Computed binder variants against an Hpt domain-containing protein

The target is an Hpt domain-containing protein from Rhabdonatronobacter sediminivivens, and the binder is a 92-residue minibinder.

Target sequence: METSGNHSDEPGFCRESLEEFVSVMGEARASEWLDALAERLSSAFEDRNGDPSEIRNMAHSTVSRAGTLGFMELANRCAKLEQAITRRRNYVEELEDVRDEARRVMNVLSRLRVDLKREMRPDDD

Starting binder sequence: MSERELRKKEKDKLLEVLKEKFEAFQDADEKEQEEIIEEVIELVRKSDGISDAVRRRIEELEEIRRKYKDPIKKRREQIKTMLKLIRAVMEQ

Co-folded model of the target and the binder:
Amino acid sequence: METSGNHSDEPGFCRESLEEFVSVMGEARASEWLDALAERLSSAFEDRNGDPSEIRNMAHSTVSRAGTLGFMELANRCAKLEQAITRRRNYVEELEDVRDEARRVMNVLSRLRVDLKREMRPDDD
Amino acid sequence: MSERELRKKEKDKLLEVLKEKFEAFQDADEKEQEEIIEEVIELVRKSDGISDAVRRRIEELEEIRRKYKDPIKKRREQIKTMLKLIRAVMEQ
Repeated sequence: METSGNHSDEPGFCRESLEEFVSVMGEARASEWLDALAERLSSAFEDRNGDPSEIRNMAHSTVSRAGTLGFMELANRCAKLEQAITRRRNYVEELEDVRDEARRVMNVLSRLRVDLKREMRPDDD
Repeated sequence: MSERELRKKEKDKLLEVLKEKFEAFQDADEKEQEEIIEEVIELVRKSDGISDAVRRRIEELEEIRRKYKDPIKKRREQIKTMLKLIRAVMEQ
């Protein structure tokens, strides 16, 4: 049974951060960054047996870009993954945590990208 | 060329460079990130006619470098403050 609820404050997402990015960089640039994040998340953390330094680099880059766009829980999990690899710890759990959050963020991104496009162009040309 | 046109041109150039440094920051390693912050601070301080709001954002960037032990929390605060700085320059 679906519940009627307000999901505008998705856990781990800070709308204020996205709004500030849009105010500075513009809606078109924000749309490009959201598209690039979605593309990255579709494949970036799938290989458990990938090179640890490549996984660390992807996590590092995702911390900054996801955080900038307001995806704070994804950024936090990527930071923990980055730290585990940097400190030469076992990182299997951190990688799985990132994969879980990436799937949630992909769902949010699909809704945000549709909403953002509508606001920029009220009617389609 | 008039003085107003020259100042406007300098402001637009400053904004272009600040946005470039903001984007470069996202993919830089920690050492490069600290260098980018220092470059941002110096670039803005050498600019003519910066507002009190812009000056306050530069002071915040300097404070973040000393205040935060956790590199991830520091990085997050630096990103937020750079965006506020760029917005403040846009609004001058």

Nothing here was measured in a laboratory: the structures are computed, and each effect is called from how a structure prediction model scores the interface.

The first variant, Glu23Ala/Arg87Tyr, ranks about level with the parent sequence, here the starting design, which is retained. On binder helix 1, Glu23 lies against target Met25 and Trp33 and forms a salt bridge with target Arg29; Ala23 keeps only the Trp33 contact. On helix 4, Arg87 gives up its salt bridge with target Glu20, and Tyr87 lies against target Val24 instead. New nonpolar contact, including binder Phe22 against Met25 and Trp33, may offset the lost charge pairs.

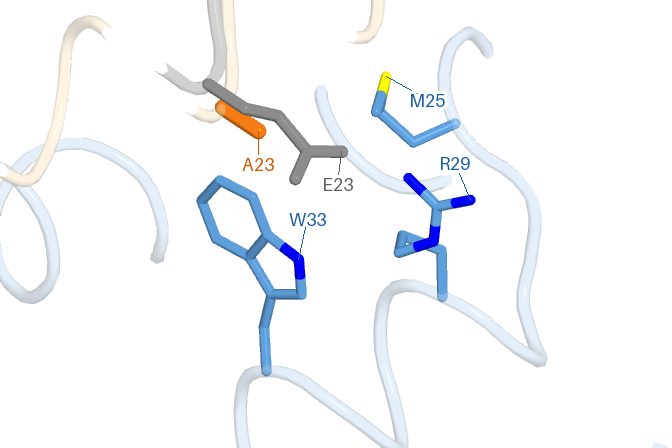
Close-up of Glu23Ala with target Met25, Arg29 and Trp33; the old side chain is gray, the new one orange and the target's residues blue. Dashes in these pictures mark polar contacts in a single prediction; the discussion ignores those that don't recur across predictions.

Gln26Leu/Arg75Phe is strongly disfavored by the calculation, so the parent sequence stays unchanged. Gln26, on helix 1, sits against target Trp33 and Ser64 and hydrogen-bonds to Ser64 and Thr68. Arg75, on helix 4, hydrogen-bonds to target His60 and pairs with Glu82. Neither replacement holds a lasting target contact, and the whole binder shifts in the model. Both mutations remove polar groups that had partners, a likely cost, though their shares cannot be separated.

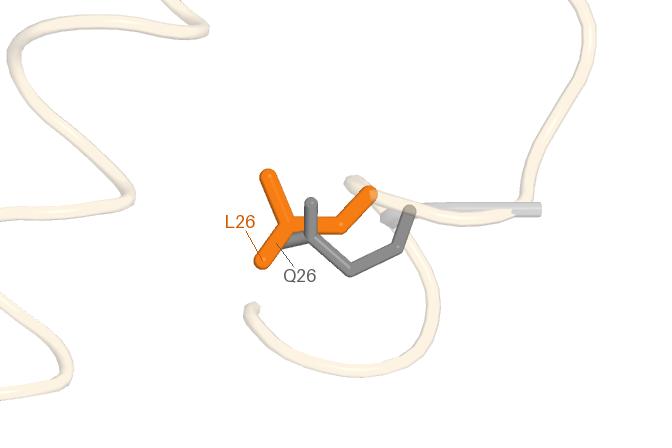
Close-up of Gln26Leu, with the old binder laid onto the new pose; no target residue is close enough to be drawn.

For Asp27Asn/Ile79Val/Leu83Lys, the predicted effect is strongly negative, and the parent sequence is kept. Asp27, at the end of helix 1, loses its salt bridge with target Arg65, although Asn27 still hydrogen-bonds to that residue. On helix 4, Val79 keeps target Thr68 but not Ser64. Leu83 had rested against Glu20, Phe21 and Val24; Lys83 pairs with Glu20 and leaves the other two. Placing a charge in this largely nonpolar spot is a plausible problem, but the three mutations were made together.

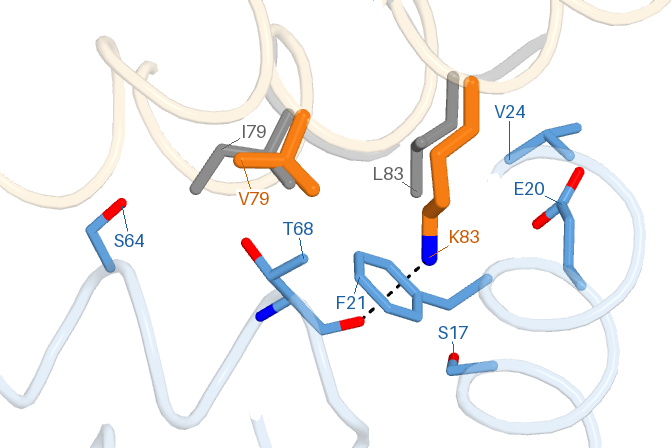
Close-up of Leu83Lys and Ile79Val with target Ser17, Glu20, Phe21, Val24, Ser64 and Thr68.

Gln26Met/Arg76Ile leaves the ranking essentially unchanged, and neither mutation is adopted. Met26 loses the hydrogen bonds of Gln26 but still covers target Trp33 and Ser64, and it adds Arg65. On helix 4, Arg76 moves from target Met72 to Val63 on becoming isoleucine. The salt bridge between binder Arg87 and target Glu20 also disappears. The flexible, nonpolar methionine may recover through contact what it loses in polar bonding.

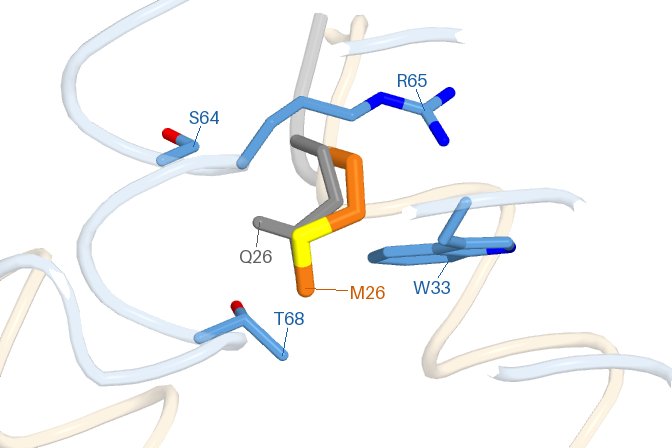
Close-up of Gln26Met with target Trp33, Ser64, Arg65 and Thr68.

Lys19Ala/Glu23Val/Arg87Ile ranks far lower than the parent sequence, which is carried on as it was. Ala19, on helix 1, still touches target Met25, as Lys19 did. Val23 keeps Trp33 but loses Met25 and the salt bridge with Arg29, while Ile87 exchanges its charge pairing with Glu20 for contact with Glu20 and Val24. Removing several charged side chains at once may weaken the predicted interface, but no single mutation can be blamed.

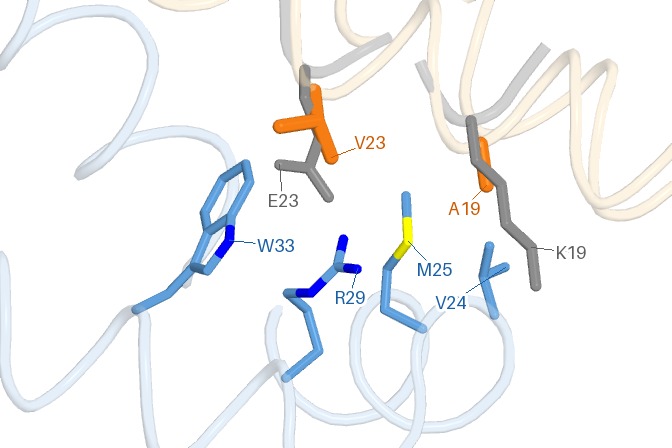
Close-up of Glu23Val and Lys19Ala with target Val24, Met25, Arg29 and Trp33.

Glu23Lys/Gln26Leu is disfavored by the calculation, and the parent sequence remains in place. Lys23 still lies against target Met25 and Trp33, but an attractive pairing with Arg29 becomes two positive charges near each other. Leu26 touches Trp33, Ser64 and Thr68 without the hydrogen bonds that Gln26 made. Nonpolar contact evidently does not make up for the lost polar pairings here, though the variant does not show which position matters more.

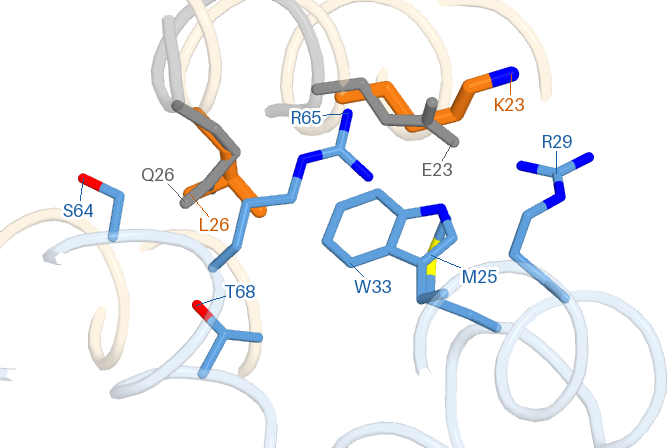
Close-up of Gln26Leu and Glu23Lys with target Met25, Arg29, Trp33, Ser64, Arg65 and Thr68.

With Gln26Trp/Ile79Tyr/Ile86Phe, the predicted effect is again strongly negative, and none of the mutations is kept. Trp26 covers target Trp33, Ser64 and Thr68 but makes none of glutamine's hydrogen bonds. On helix 4, Tyr79 trades Ser64 for Gly67 while holding Thr68, and Phe86 stays on Val24 as Ile86 did. Salt bridges from binder Asp27 to Arg65 and Arg87 to Glu20 are lost. Three larger aromatic side chains may be too bulky for this closely packed region.

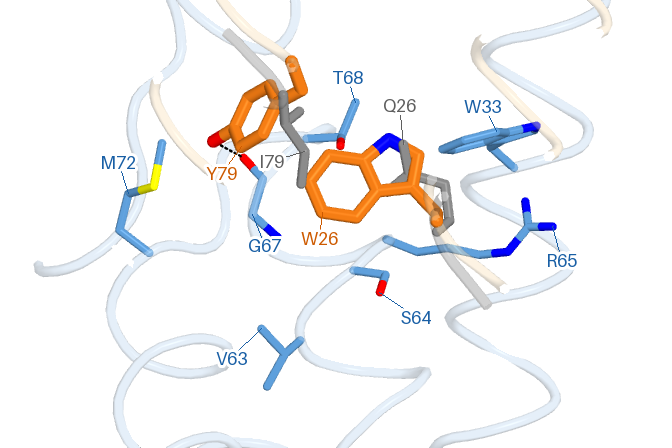
Close-up of Gln26Trp and Ile79Tyr with target Trp33, Val63, Ser64, Arg65, Gly67, Thr68 and Met72.

Asp29Met/Arg75Lys/Arg76Phe ranks far below the parent sequence, which is unchanged. In the parent, Asp29 sits in a loop at the edge of target His60, Arg75 bonds to His60 and Glu82, and Arg76 lies against Met72. The model does not place this variant reliably on the target, so its new contacts cannot be read and the cause stays open.

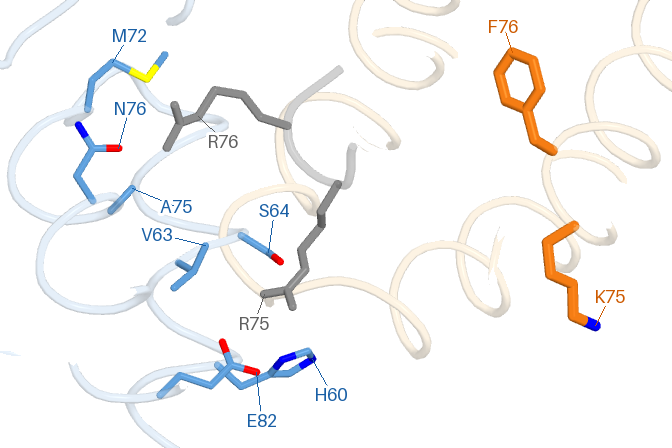
Close-up of Arg75Lys and Arg76Phe, with the variant laid onto the earlier design's pose, and target His60, Val63, Ser64, Met72, Ala75, Asn76 and Glu82.

Phe22Tyr/Gln26Leu/Arg75Ala ranks lower, and the parent sequence stands. Tyr22, on helix 1, keeps target Phe21 and gains Met25 but leaves Thr68. Leu26 retains Trp33 and Ser64 without hydrogen bonds, and Ala75 no longer reaches the target, ending the links to His60 and Glu82. The shared loss of polar partners at positions 26 and 75 is a reasonable explanation, with the part played by Tyr22 unresolved.

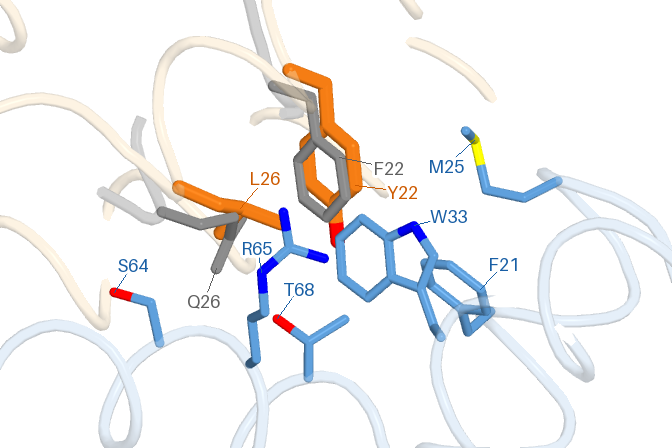
Close-up of Gln26Leu and Phe22Tyr with target Phe21, Met25, Trp33, Ser64, Arg65 and Thr68.

Glu16Lys/Ile72Leu/Ile86Met ranks higher than the parent sequence, so all three mutations are carried forward in a new parent. Position 16, on helix 1, has no lasting target contact before or after. On helix 4, Leu72 still rests against target Ala79, and Met86 still rests against Val24. Binder Lys19 gains contact with Val24, while the backbone hydrogen bond from Gln26 to Ser64 is lost. These contacts do not explain the gain.

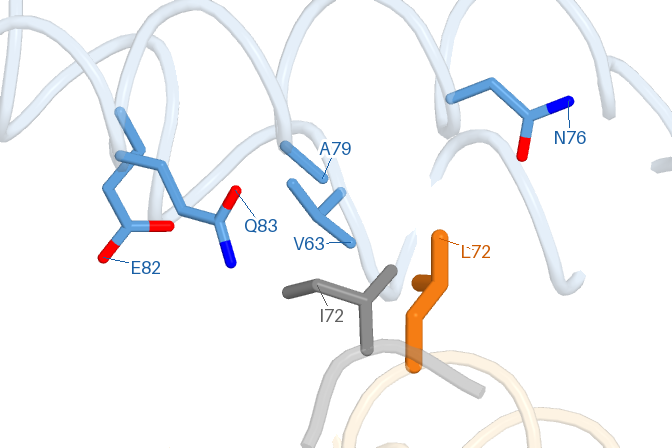
Close-up of Ile72Leu with target Val63, Asn76, Ala79, Glu82 and Gln83.

Tested on the new parent sequence, Lys19Trp/Arg75His/Arg87Trp is strongly disfavored, and the parent is kept. Lys19 now hydrogen-bonds to the backbone of target Val24; Trp19 loses that bond and sits against Met25 and Arg29. His75 gains a hydrogen bond to Ser64, where Arg75 made only marginal contact. Trp87 covers Ser23 and Val24 but gives up the salt bridge with Glu20, and binder Glu23 loses its pairing with Arg29. Lost charge pairing is a likely contributor.

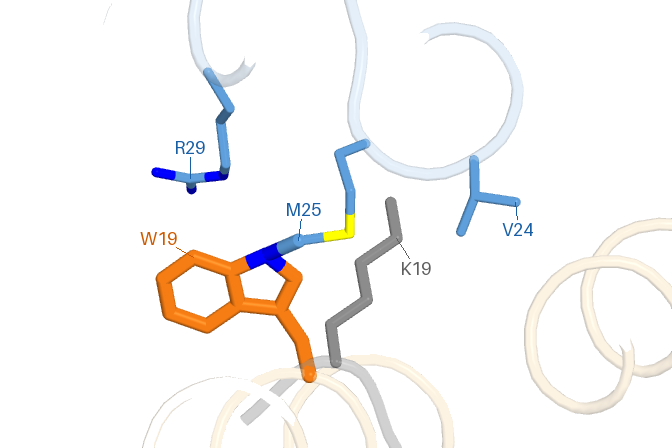
Close-up of Lys19Trp with target Val24, Met25 and Arg29.

The calculation disfavors Lys19Phe/Gln26Asp, and the parent sequence does not change. Phe19 keeps target Met25 but loses Val24, including the hydrogen bond to its backbone. Asp26 gains a salt bridge with Arg65 while losing Ser64 and Thr68, and neighboring binder Asp27 drops its own salt bridge with Arg65. The new acid may simply compete with Asp27 for the same positive partner.

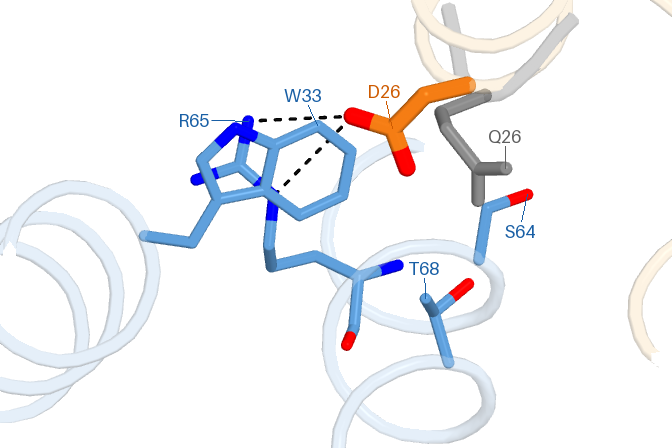
Close-up of Gln26Asp with target Trp33, Ser64, Arg65 and Thr68.

Phe22Trp/Arg76Leu ranks below the parent sequence, and neither mutation is retained. Trp22 holds target Phe21, Met25 and Thr68 and adds Trp33. Leu76 loses the hydrogen bonds of Arg76 to the Met72 backbone and to Asn76, leaving only marginal contact, while binder Arg75 gains a hydrogen bond to His60 and contact with Val63. With gains and losses on both helices, the contacts do not settle the cause.

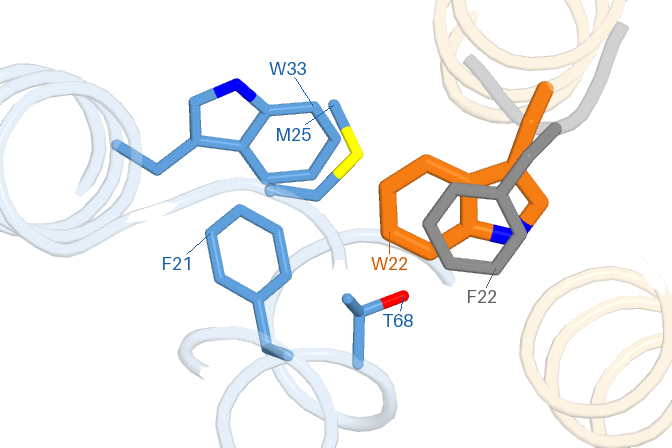
Close-up of Phe22Trp with target Phe21, Met25, Trp33 and Thr68.

Glu30Gln/Arg76Leu is neither favored nor disfavored, and the parent sequence continues. Gln30, on helix 2, only grazes target His60, which Glu30 did not contact steadily. Leu76 again loses the hydrogen bonds of Arg76 and now rests against Gly67. Binder Arg75 again gains His60 and Val63, and binder Gln33 hydrogen-bonds to Ser64. These new contacts may balance what Arg76 gave up.

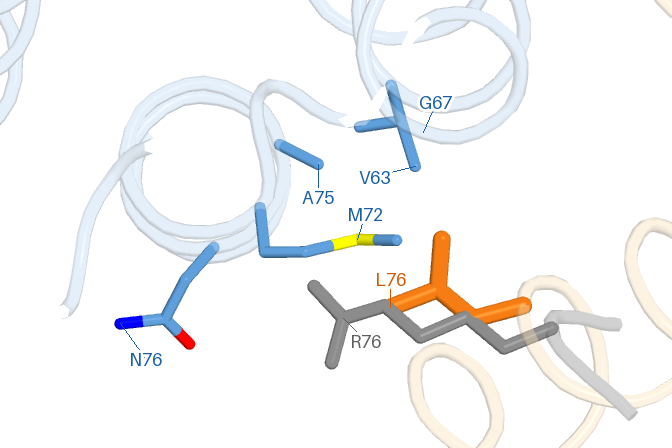
Close-up of Arg76Leu with target Val63, Gly67, Met72, Ala75 and Asn76.

For Gln26Asp/Met86Ala, the predicted effect is negative, and the parent sequence is preserved. Asp26 again pairs with target Arg65, loses Ser64 and Thr68, and coincides with the loss of Asp27's salt bridge. Ala86 still touches Val24, but it is much smaller than methionine and offers less nonpolar surface. Either change could contribute to the lower rank.

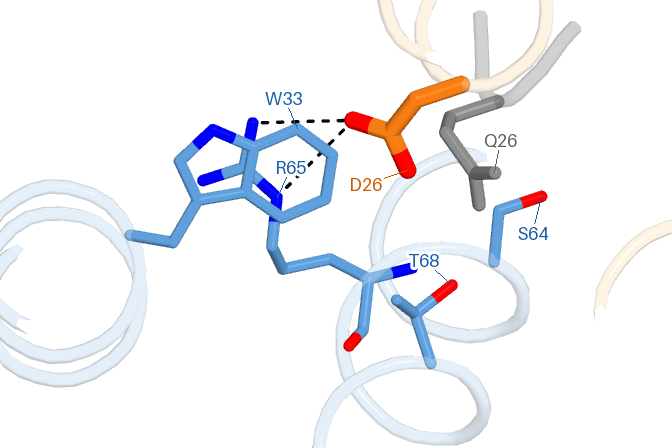
Close-up of Gln26Asp with target Trp33, Ser64, Arg65 and Thr68.

Asp27Lys/Arg87Met also ranks lower, leaving the parent sequence as it was. Lys27 has no lasting target contact, whereas Asp27 pairs with Arg65; binder Gln26 loses contact with Arg65 as well. Met87 replaces the salt bridge to Glu20 with contact against Glu20 and Val24. Reversing the charge opposite positively charged Arg65 is a likely penalty, though Arg87Met may add to it.

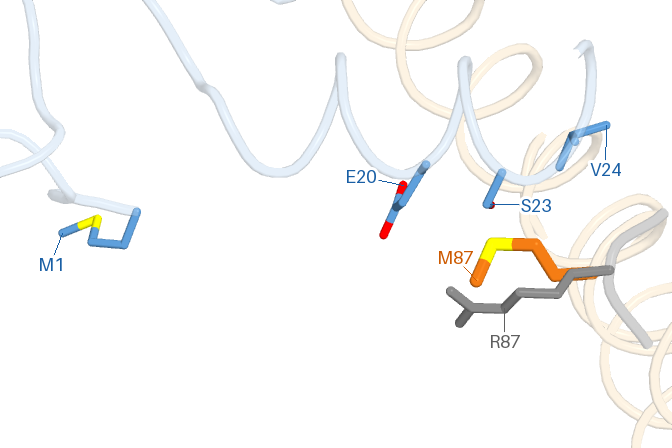
Close-up of Arg87Met with target Met1, Glu20, Ser23 and Val24.

Glu23Arg/Arg87Tyr produces no meaningful change in rank, and the parent sequence is retained. Arg23 keeps target Trp33 but loses Met25 and the salt bridge with Arg29. Tyr87 leaves Glu20 for Val24, while binder Lys84 forms a salt bridge with Glu20 and binder Phe22 gains Trp33. That replacement pairing at Glu20 may help to compensate.

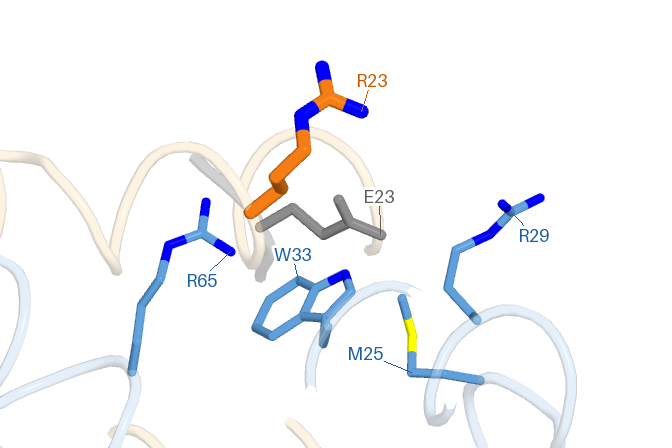
Close-up of Glu23Arg with target Met25, Arg29, Trp33 and Arg65.

Gln33Arg/Arg76Leu is favored by the calculation, and both mutations enter the parent sequence. Position 33, on helix 2, makes only marginal contact, first with target Ser64 and then with His60. Leu76 gives up the hydrogen bonds of Arg76 and merely grazes Val63 and Gly67. Elsewhere, binder Arg75 hydrogen-bonds to the His60 backbone and lies against Val63, and binder Phe22 gains Trp33. The better-engaged Arg75 may help, but the pair does not isolate either mutation.

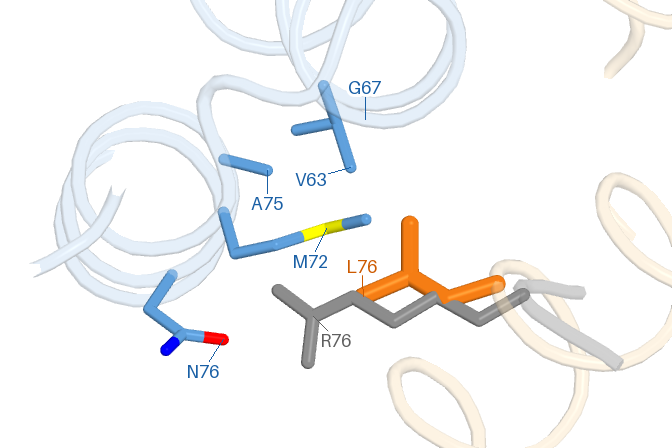
Close-up of Arg76Leu with target Val63, Gly67, Met72, Ala75 and Asn76.

Ser47Thr/Arg55Leu ranks about the same as the parent sequence, which is left unaltered. Position 47 lies in a loop and position 55 on helix 3; neither has a lasting target contact before or after. Their distance from the interface fits the lack of effect.

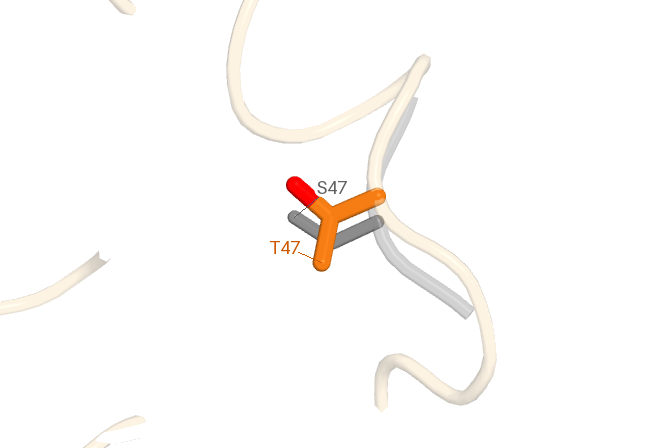
Close-up of Ser47Thr; no target residue is close enough to be drawn.

The best-ranked design therefore carries Glu16Lys, Gln33Arg, Ile72Leu, Arg76Leu and Ile86Met, and it ranks higher than the starting design. The model places its interface with confidence, but whether it binds is unknown.

Final binder sequence: MSERELRKKEKDKLLKVLKEKFEAFQDADEKEREEIIEEVIELVRKSDGISDAVRRRIEELEEIRRKYKDPLKKRLEQIKTMLKLMRAVMEQ

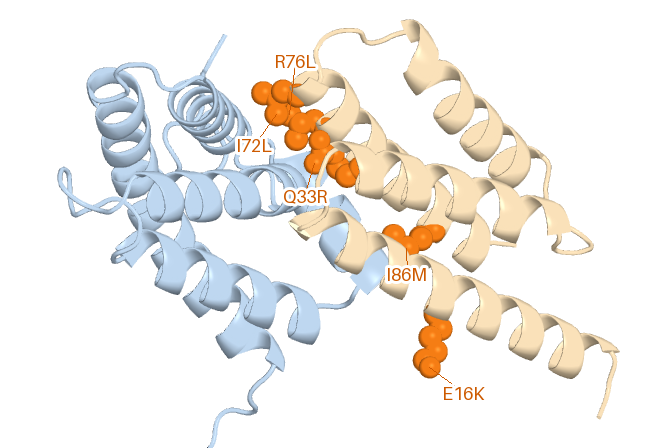
The whole final complex, with the target pale blue, the binder pale orange and the side chains that differ from the start shown as orange spheres.

The predictions favor a binder that lays helices 1 and 4 across this target and combines a nonpolar core with matched charges. Phe22, Ile79, Leu83, Met86 and Met90 supply nonpolar surface around target Phe21, Val24 and Thr68. The aromatic replacements tried at 22 and 79, and lysine at 83, appear only in lower-ranked variants, so keeping the present side chains is the safer choice. Leucine at 72 and methionine at 86 arrive together in a favored variant, without proof of their separate value.

Position 26 needs a side chain that covers Trp33 and Ser64. Glutamine also bonds to Thr68 and is the preferred choice; methionine is tolerated in the one pair tested, whereas leucine, tryptophan and aspartate occur only in disfavored combinations. Asp27 suits target Arg65, and neither asparagine nor lysine appears in a successful replacement. Lys19 and Arg75 are also best kept on present evidence, since every variant that changes either ranks lower, always alongside other mutations.

Charge pairing at 23 and 87 looks helpful but not indispensable: alanine or arginine at 23, each combined with tyrosine at 87, leaves the rank unchanged. Position 76 accepts leucine in some settings, with results that depend on its companions. What the predictions advise against is stacking several changes at the interface, especially those that add bulk, bury a charge or remove polar partners together.